# Fitting an antibody to ribosomal protein eL38

How do you cover a hydrophobic patch when an acid and a base sit at its edge? That was the problem posed by this helix-and-strand site on large ribosomal subunit protein eL38 from Saccharomycetales: burying nonpolar surface helps, but burying an unpartnered charge is costly.

Our target: MAREITDIKQFVELARRSDVKTATIKTHTISKSNGKKVNQTKFKVRGTKYLYTLIVNDEGKAKKLVQALPPTLKVTQV

Our starting antibody Fv: VH: EVQLVESGGGLVQPGGSLRLSCAASEFTPHFIEYSWVRQAPGKGLEWVSVISSSGSTDYADSVKGRFTISRDSSKNTLYLQMNSLRAEDTAVYYCARRNIIEQRTYWGQGTLVTVSS VL: DIQMTQPPSPLFASVGDRVTITCRASQSISSFLAWYQQKPGKAPKLLIYKASSLQSGVPSRFSGSGSETEFTLTISSLQPDDFATYYCQQFFSDPYTFGQGTKVEIK

Computed backbone of the complex, before any changes:
Amino acid sequence: MAREITDIKQFVELARRSDVKTATIKTHTISKSNGKKVNQTKFKVRGTKYLYTLIVNDEGKAKKLVQALPPTLKVTQV
Amino acid sequence: EVQLVESGGGLVQPGGSLRLSCAASEFTPHFIEYSWVRQAPGKGLEWVSVISSSGSTDYADSVKGRFTISRDSSKNTLYLQMNSLRAEDTAVYYCARRNIIEQRTYWGQGTLVTVSS
Amino acid sequence: DIQMTQPPSPLFASVGDRVTITCRASQSISSFLAWYQQKPGKAPKLLIYKASSLQSGVPSRFSGSGSETEFTLTISSLQPDDFATYYCQQFFSDPYTFGQGTKVEIK
């Protein structure tokens, strides 16, 4: 079951849970209403019950999020 | 597999300029940092510069103000513009590519820059 | 800047020895550390990424451990092909500094 998280701090705390072993990162290109294209990056962590998703559109914030994730977490880019 | 090929090295006099190129087999737009790394003869590896997917750059203090890293995504090419060259800039220059998520690095074979009268 | 310190070169060893090379960071770098092998006239070769992950095609006698400030590259049974210079590099904060290198030489 999927749940969207909007608070980065809350997402990092979820990623530290003992039942969370993996994270996946995927970037999509989306079109804005003004015709411009932007990148949307989704971070997903799998718990025993839920797949938690955080959306990050800024690559600098995405880099810092990766650095804040637990070193024991297996992170893959899809 | 990502392949990186450096070119543009050669002999140049002190105070001169040289532009290095690095052709990449792929130029992926996300979570990739490209770096220049150099190695003076008989010495260790020294990080020189980095450019991120967003275009942010940084430089080692020893080259700041003299070297400029850039890229041209349409040509899958990374550049290092080297100005005001000094004898201590003599080195093999490598380009390197790192995915900031997976932390794997790929290296080119290097190109030699010799700064001598 | 984050300084990376490796023990003085050279490190003398015999084929079959367990070889341990350390790398110390001047501040915490979490697990953002790579180990490279370099032979004369060649580009560096990635051995270990993220402190402990073995790169594809690298023999299993190589392993990495540590986090934060203290890191270790271990060669469980040294082979003739392993006489080379080994570098660590941190990727926590630019400039992405290297250790000065540790050359493993025949005893």

Every structure and binding change here was predicted by computation, not observed. Binder residues carry H: or L: for the heavy or light chain, and target residues have no prefix. Numbering is sequential along each chain.

## Trial 1: H:P29N and L:F32R

We begin in the first loop of each chain, where H:Pro29 grazed Glu59 and L:Phe32 rested against Gln67. With asparagine and arginine in their places, the design ranked higher and became the incumbent, our best so far.

H:Asn29 had no steady partner, while L:Arg32 stayed against Gln67, perhaps suiting that polar neighbour better. H:Phe31 traded Glu59 for Val66, H:Ser53 and H:Ser54 engaged Glu59, and H:Arg98 no longer crowded the like-charged Lys63. This trial alone could not divide the credit.

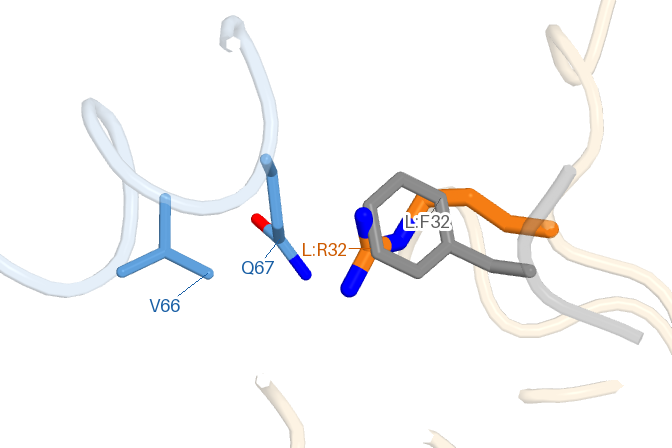
L:F32R near Val66 and Gln67, with the old side chain gray, the new one orange and target residues blue. These views use one predicted model apiece and draw its polar contacts as dashes; the description keeps to bonds found in a majority of the models.

## Trial 2: H:S54T

In CDR-H2, H:Ser54 lay against Glu59, and threonine added a methyl group. The modelled interface deteriorated. Threonine still touched Glu59, so the contacts offered no explanation.

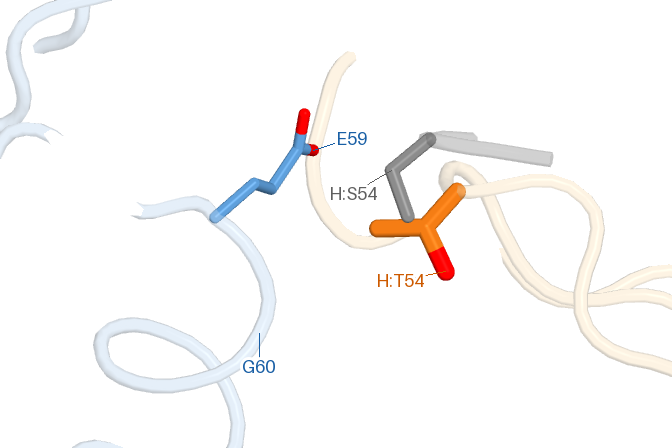
H:S54T beside Glu59 and Gly60.

## Trial 3: L:S31I, L:R32T and L:F92Q

Now to the light chain, where L:Ser31 skimmed Pro71, L:Arg32 leaned on Gln67, and L:Phe92 brushed that same glutamine. Replacing them gave a far poorer predicted binder, with no reliable pose. Losing arginine's reach may have contributed.

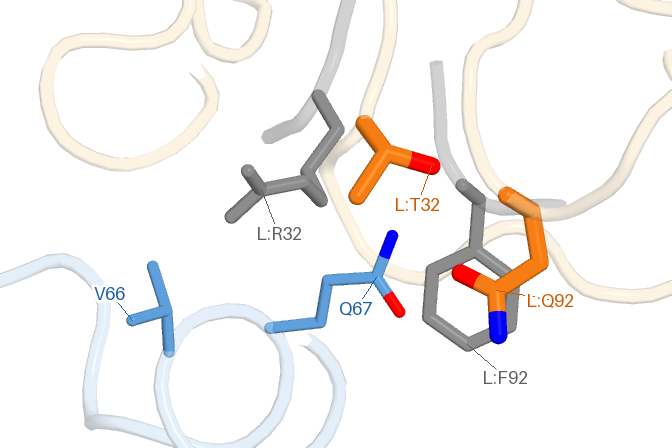
L:R32T and L:F92Q near Val66 and Gln67.

## Trial 4: H:E102T

This substitution removed a charge from CDR-H3, where H:Glu102 had no lasting target contact. The design ranked lower and could not be placed confidently. Any role for the glutamate was presumably indirect.

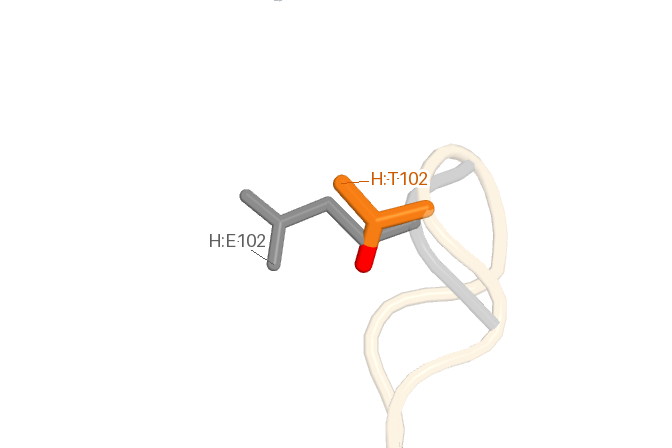
H:E102T, with no target residue close enough to draw.

## Trial 5: H:S53D and L:S30G

Here aspartate replaced H:Ser53, which hydrogen-bonded to Glu59, and glycine replaced L:Ser30, which grazed Pro71. The result was a poorer predicted binder, its pose uncertain. A carboxylate facing Glu59 could have been repelled, though glycine might also have loosened its loop.

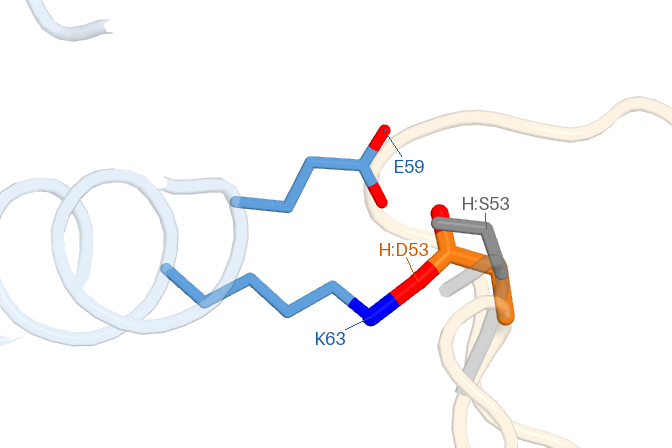
H:S53D with Glu59 and Lys63.

## Trial 6: L:R32F

What happened when L:Arg32, lying against Gln67, reverted to phenylalanine? The modelled interface deteriorated. The ring reached both Val66 and Gln67, but H:Phe31 and H:Ile100 lost Val66, and H:Ser54 lost Glu59. This isolated a benefit of arginine, which may have let the heavy chain sit better.

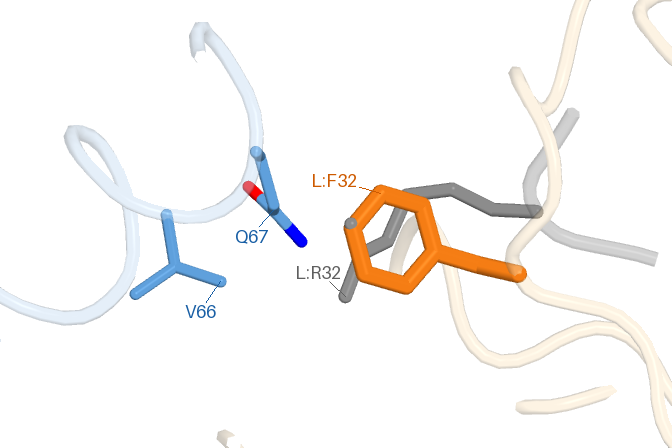
L:R32F beside Val66 and Gln67.

## Trial 7: H:S54D, H:I101L and L:Y96V

These substitutions spanned the site. H:Ser54 touched Glu59, H:Ile101 nestled among Ile25, Val66, Val75 and Gln77, and L:Tyr96 hydrogen-bonded to Lys63. The variant ranked far lower, without a dependable pose. An acid beside Glu59, altered hydrophobic branching and a missing hydroxyl were all plausible causes.

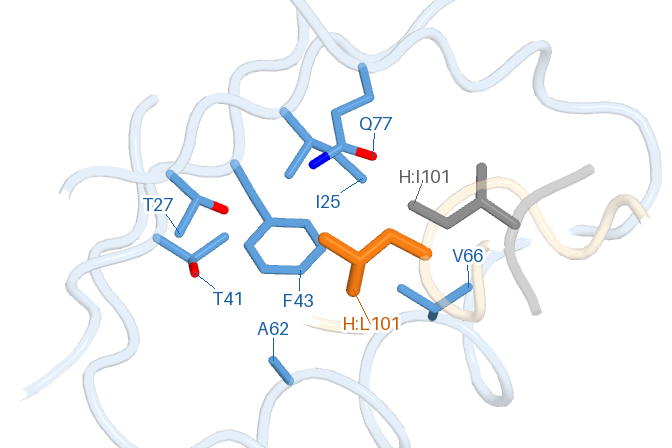
H:I101L amid target residues including Ile25, Val66 and Gln77.

## Trial 8: H:E33D, H:S54N and H:I101L

Leucine again replaced H:Ile101 on the hydrophobic patch, while asparagine replaced H:Ser54 beside Glu59 and aspartate replaced H:Glu33, the salt-bridge partner of Lys63. Out came a far poorer predicted binder that could not be reliably positioned. The shorter acid may have struggled to reach Lys63, but its effect was not isolated.

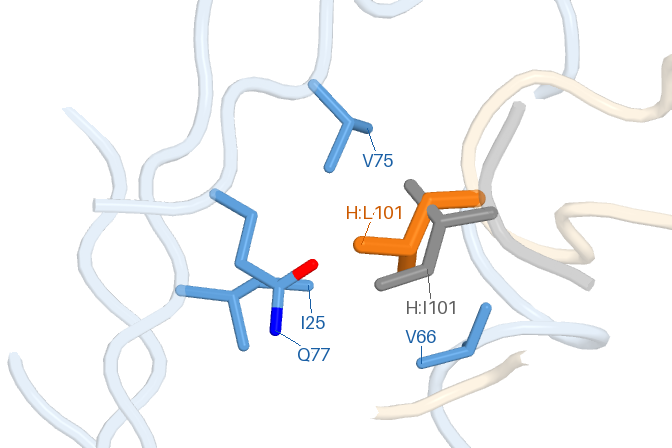
H:I101L with Ile25, Val66, Val75 and Gln77.

## Trial 9: H:H30S and L:R32F

H:His30 lay against Thr27 and Asn39, with a backbone hydrogen bond to Gln77. It became serine, while L:Arg32, beside Gln67, became phenylalanine. The pair ranked lower, leaving the pose unresolved. Serine probably covered less of the strands, but the reversion had already been costly alone.

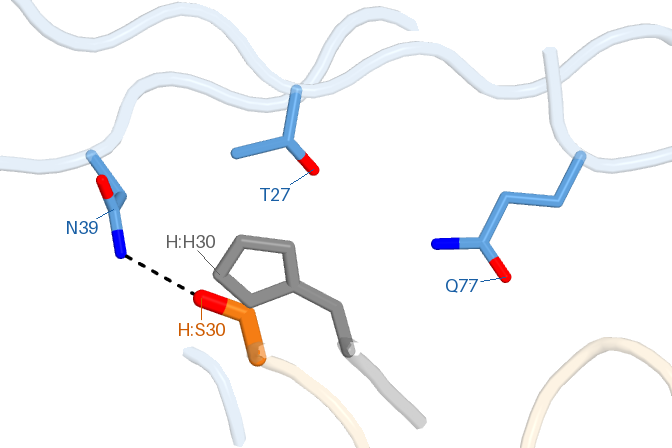
H:H30S near Thr27, Asn39 and Gln77.

## Trial 10: H:I100W

Next, tryptophan replaced H:Ile100, which sat on the target helix at Lys63 and Val66. The modelled interface deteriorated. Tryptophan kept those contacts and added Ala62, yet H:Phe31 lost Val66 and H:Ile101 lost Val75. The large ring apparently gained ground at its neighbours' expense.

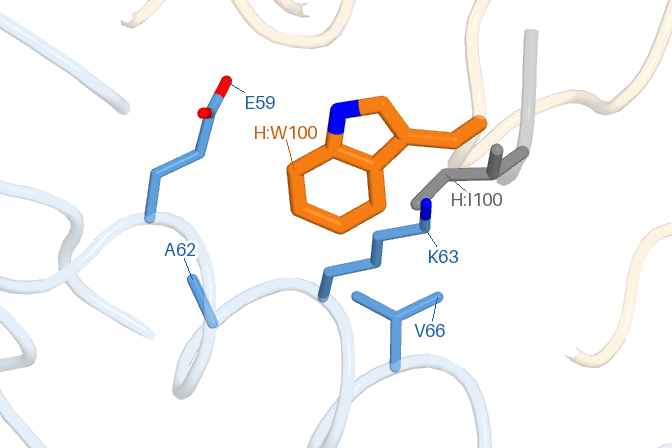
H:I100W with Glu59, Ala62, Lys63 and Val66.

## Trial 11: H:S54G and H:N99R

Glycine took over from H:Ser54 at Glu59, and arginine from H:Asn99, which hydrogen-bonded to Gln77. This design ranked far below the incumbent, and no trustworthy pose emerged. Either extra loop flexibility or the loss of a compact amide could have hurt.

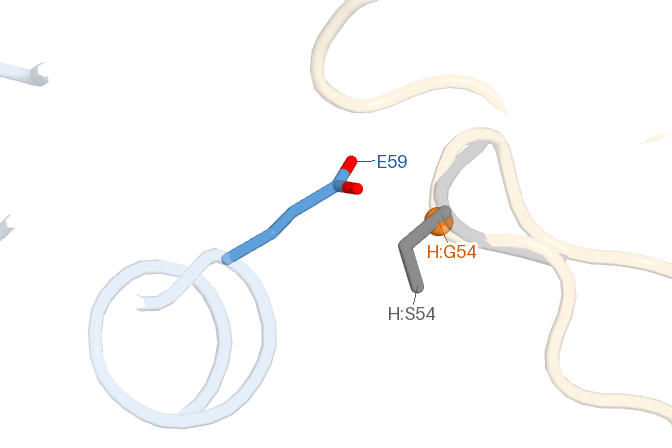
H:S54G beside Glu59.

## Trial 12: H:I101V

Back at H:Ile101, among Ile25, Val66, Val75 and Gln77, valine trimmed away one carbon. The ranking was essentially unchanged, and the incumbent stayed. Valine gave up Gln77 but kept the hydrophobic partners, suggesting that these mattered more here.

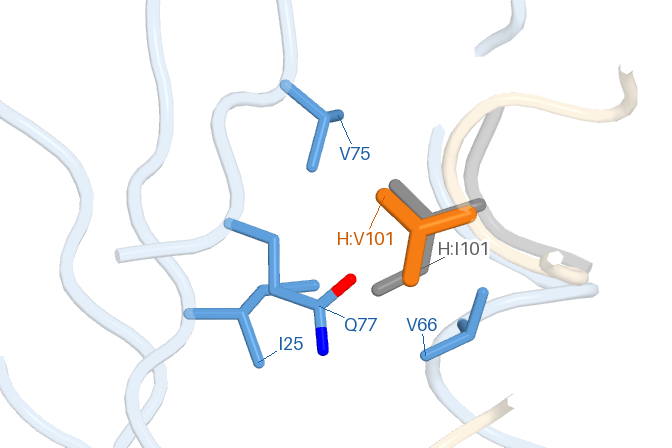
H:I101V among Ile25, Val66, Val75 and Gln77.

## Trial 13: L:Y96K

L:Tyr96, hydrogen-bonded to Lys63, itself became a lysine. That made a poorer predicted binder. The new side chain found no stable contact, and H:Ser54 lost Glu59, although H:Asn29 gained a hydrogen bond to Gln77. Repulsion between the lysines was a reasonable suspect.

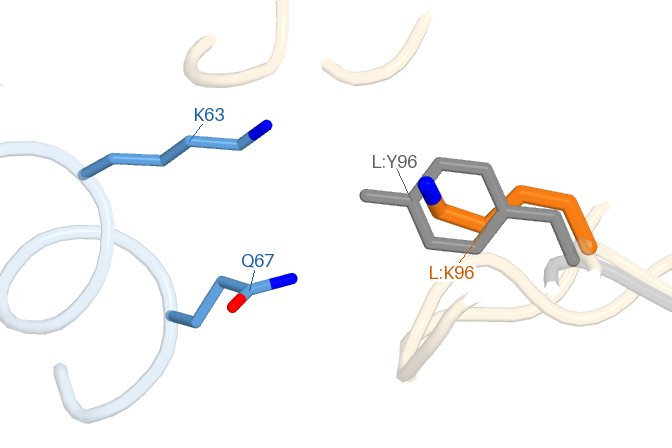
L:Y96K near Lys63 and Gln67.

## Trial 14: H:F31L, H:R98F and H:E102T

H:Phe31 touched Ile25, Thr41, Ala62 and Val66, whereas H:Arg98 and H:Glu102 had no steady target partners. With all three replaced, the design ranked far higher and became the incumbent.

H:Leu31 settled against Ala62 and Lys63, with a backbone hydrogen bond to Glu59. H:Phe98 made no persistent contact, and H:Thr102 only brushed Gln77. H:His30 gained Gln40, while H:Ser54 lost Glu59 and H:Ile101 lost Val66 and Val75.

Leucine may have fitted the helix better. Removing opposite charges together might also explain why H:E102T, unfavorable alone, was accommodated. Neither idea was tested separately.

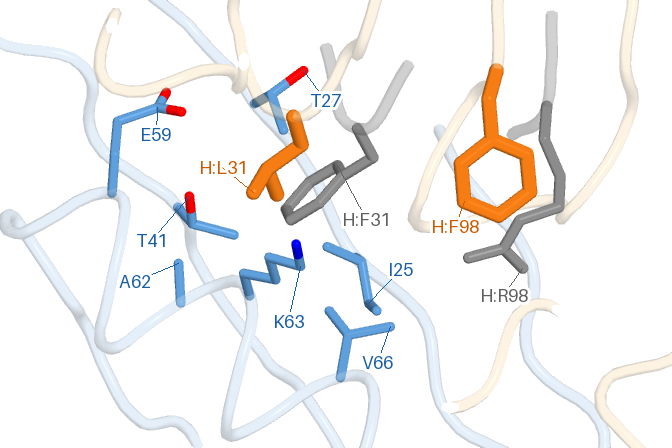
H:F31L and H:R98F with target residues including Ile25, Glu59, Ala62 and Lys63.

## Trial 15: H:S54T

By now H:Ser54 only grazed Glu59, and threonine was tried again. The modelled interface improved, giving us a new incumbent. Both H:Thr54 and H:Ser53 pressed against Glu59, although L:Tyr96 lost its hydrogen bond to Lys63. Remember that this same substitution had ranked lower earlier. The intervening changes may have opened room for its methyl group.

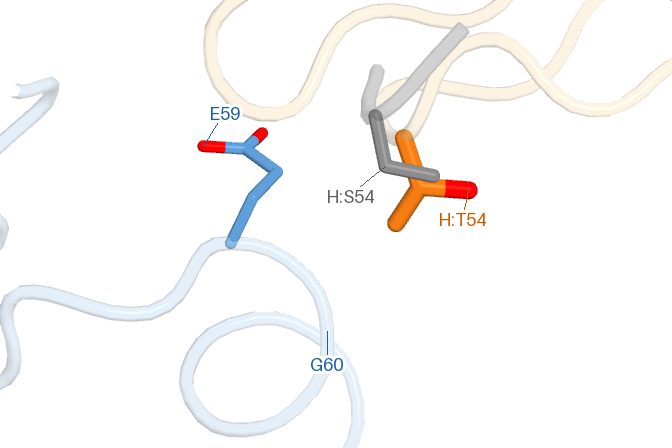
H:S54T near Glu59 and Gly60.

## Trial 16: H:L31H and H:S53Y

Histidine replaced H:Leu31, which lay along Glu59, Ala62 and Lys63, and tyrosine replaced H:Ser53, also against Glu59. This was a far poorer predicted binder, with no convincing placement. Two polar rings may have been hard to accommodate at that stretch of helix.

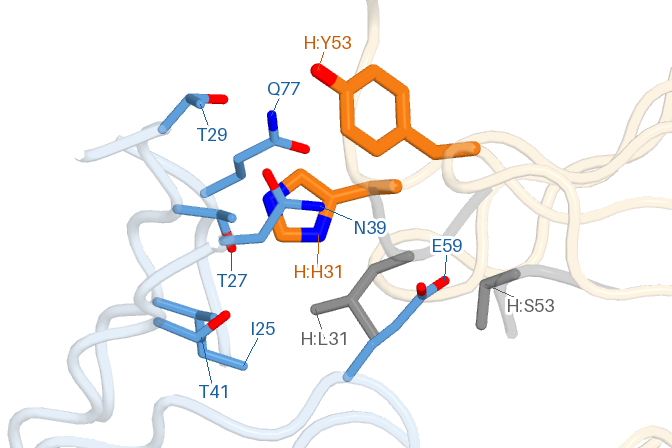
H:L31H and H:S53Y with target residues including Thr27, Thr41 and Glu59.

## Trial 17: H:H30F, H:T54N and H:I101P

H:His30 covered Thr27, His28, Asn39 and Gln40 and hydrogen-bonded to Thr41. H:Thr54 touched Glu59, and H:Ile101 met Ile25 and Gln77. When all three changed, the modelled interface deteriorated sharply.

H:Phe30 lay against Thr41, Asn57, Glu59 and Ala62, with a backbone hydrogen bond to Gln77. H:Asn54 kept Glu59 and added a backbone hydrogen bond, H:Pro101 touched Ile25 and Val66, and H:Ser53 lost Glu59. Losing histidine's polar fit to the strands may have mattered, as may proline's constraint on CDR-H3.

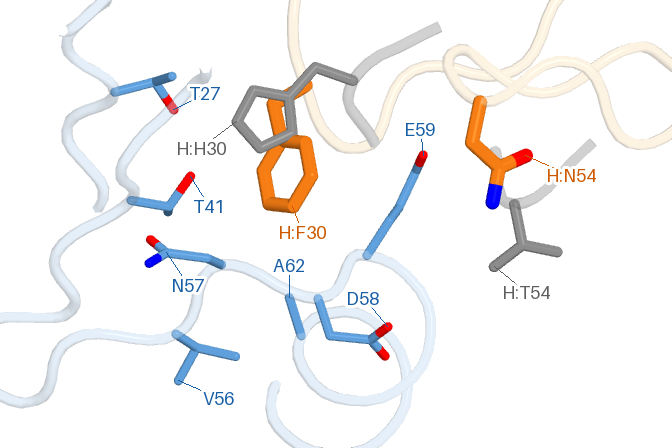
H:H30F and H:T54N with target residues including Thr41, Asn57, Glu59 and Ala62.

## The substitutions carried forward

The best design came from trial 15: VH: EVQLVESGGGLVQPGGSLRLSCAASEFTNHLIEYSWVRQAPGKGLEWVSVISSTGSTDYADSVKGRFTISRDSSKNTLYLQMNSLRAEDTAVYYCARFNIITQRTYWGQGTLVTVSS VL: DIQMTQPPSPLFASVGDRVTITCRASQSISSRLAWYQQKPGKAPKLLIYKASSLQSGVPSRFSGSGSETEFTLTISSLQPDDFATYYCQQFFSDPYTFGQGTKVEIK

It carried H:P29N, H:F31L, H:S54T, H:R98F, H:E102T and L:F32R, ranked far higher than the start, and had a confidently predicted interface.

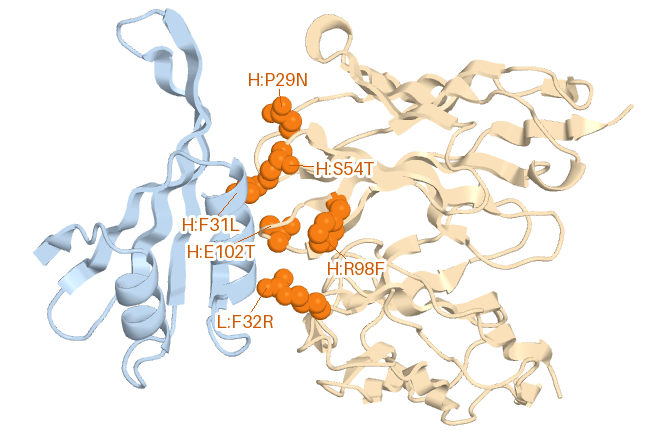
The final complex, with the target pale blue, the binder pale orange and side chains differing from the start as orange spheres.

So what did this target want? On the strands, the predictions favored a design with polar partners: H:Asn29 at Asn39, H:His30 at Thr41 and H:Asn99 at Gln77. Across the helix and Ile25, they favored medium-sized aliphatic side chains in H:Leu31, H:Ile100 and H:Ile101, with valine tolerated at the last position in an earlier background. Small, neutral H:Ser53 and H:Thr54 met Glu59, while the acids H:Glu33 and L:Asp94 paired with Lys63. L:Arg32 was preferred to phenylalanine, though it was not among the final contacts.

The predictions argued against tryptophan in place of H:Ile100 and a lysine facing Lys63. Less certainly, because those substitutions came in groups, they discouraged acids or bulky rings beside Glu59. And as H:S54T showed, a preference could reverse once the surrounding residues had changed.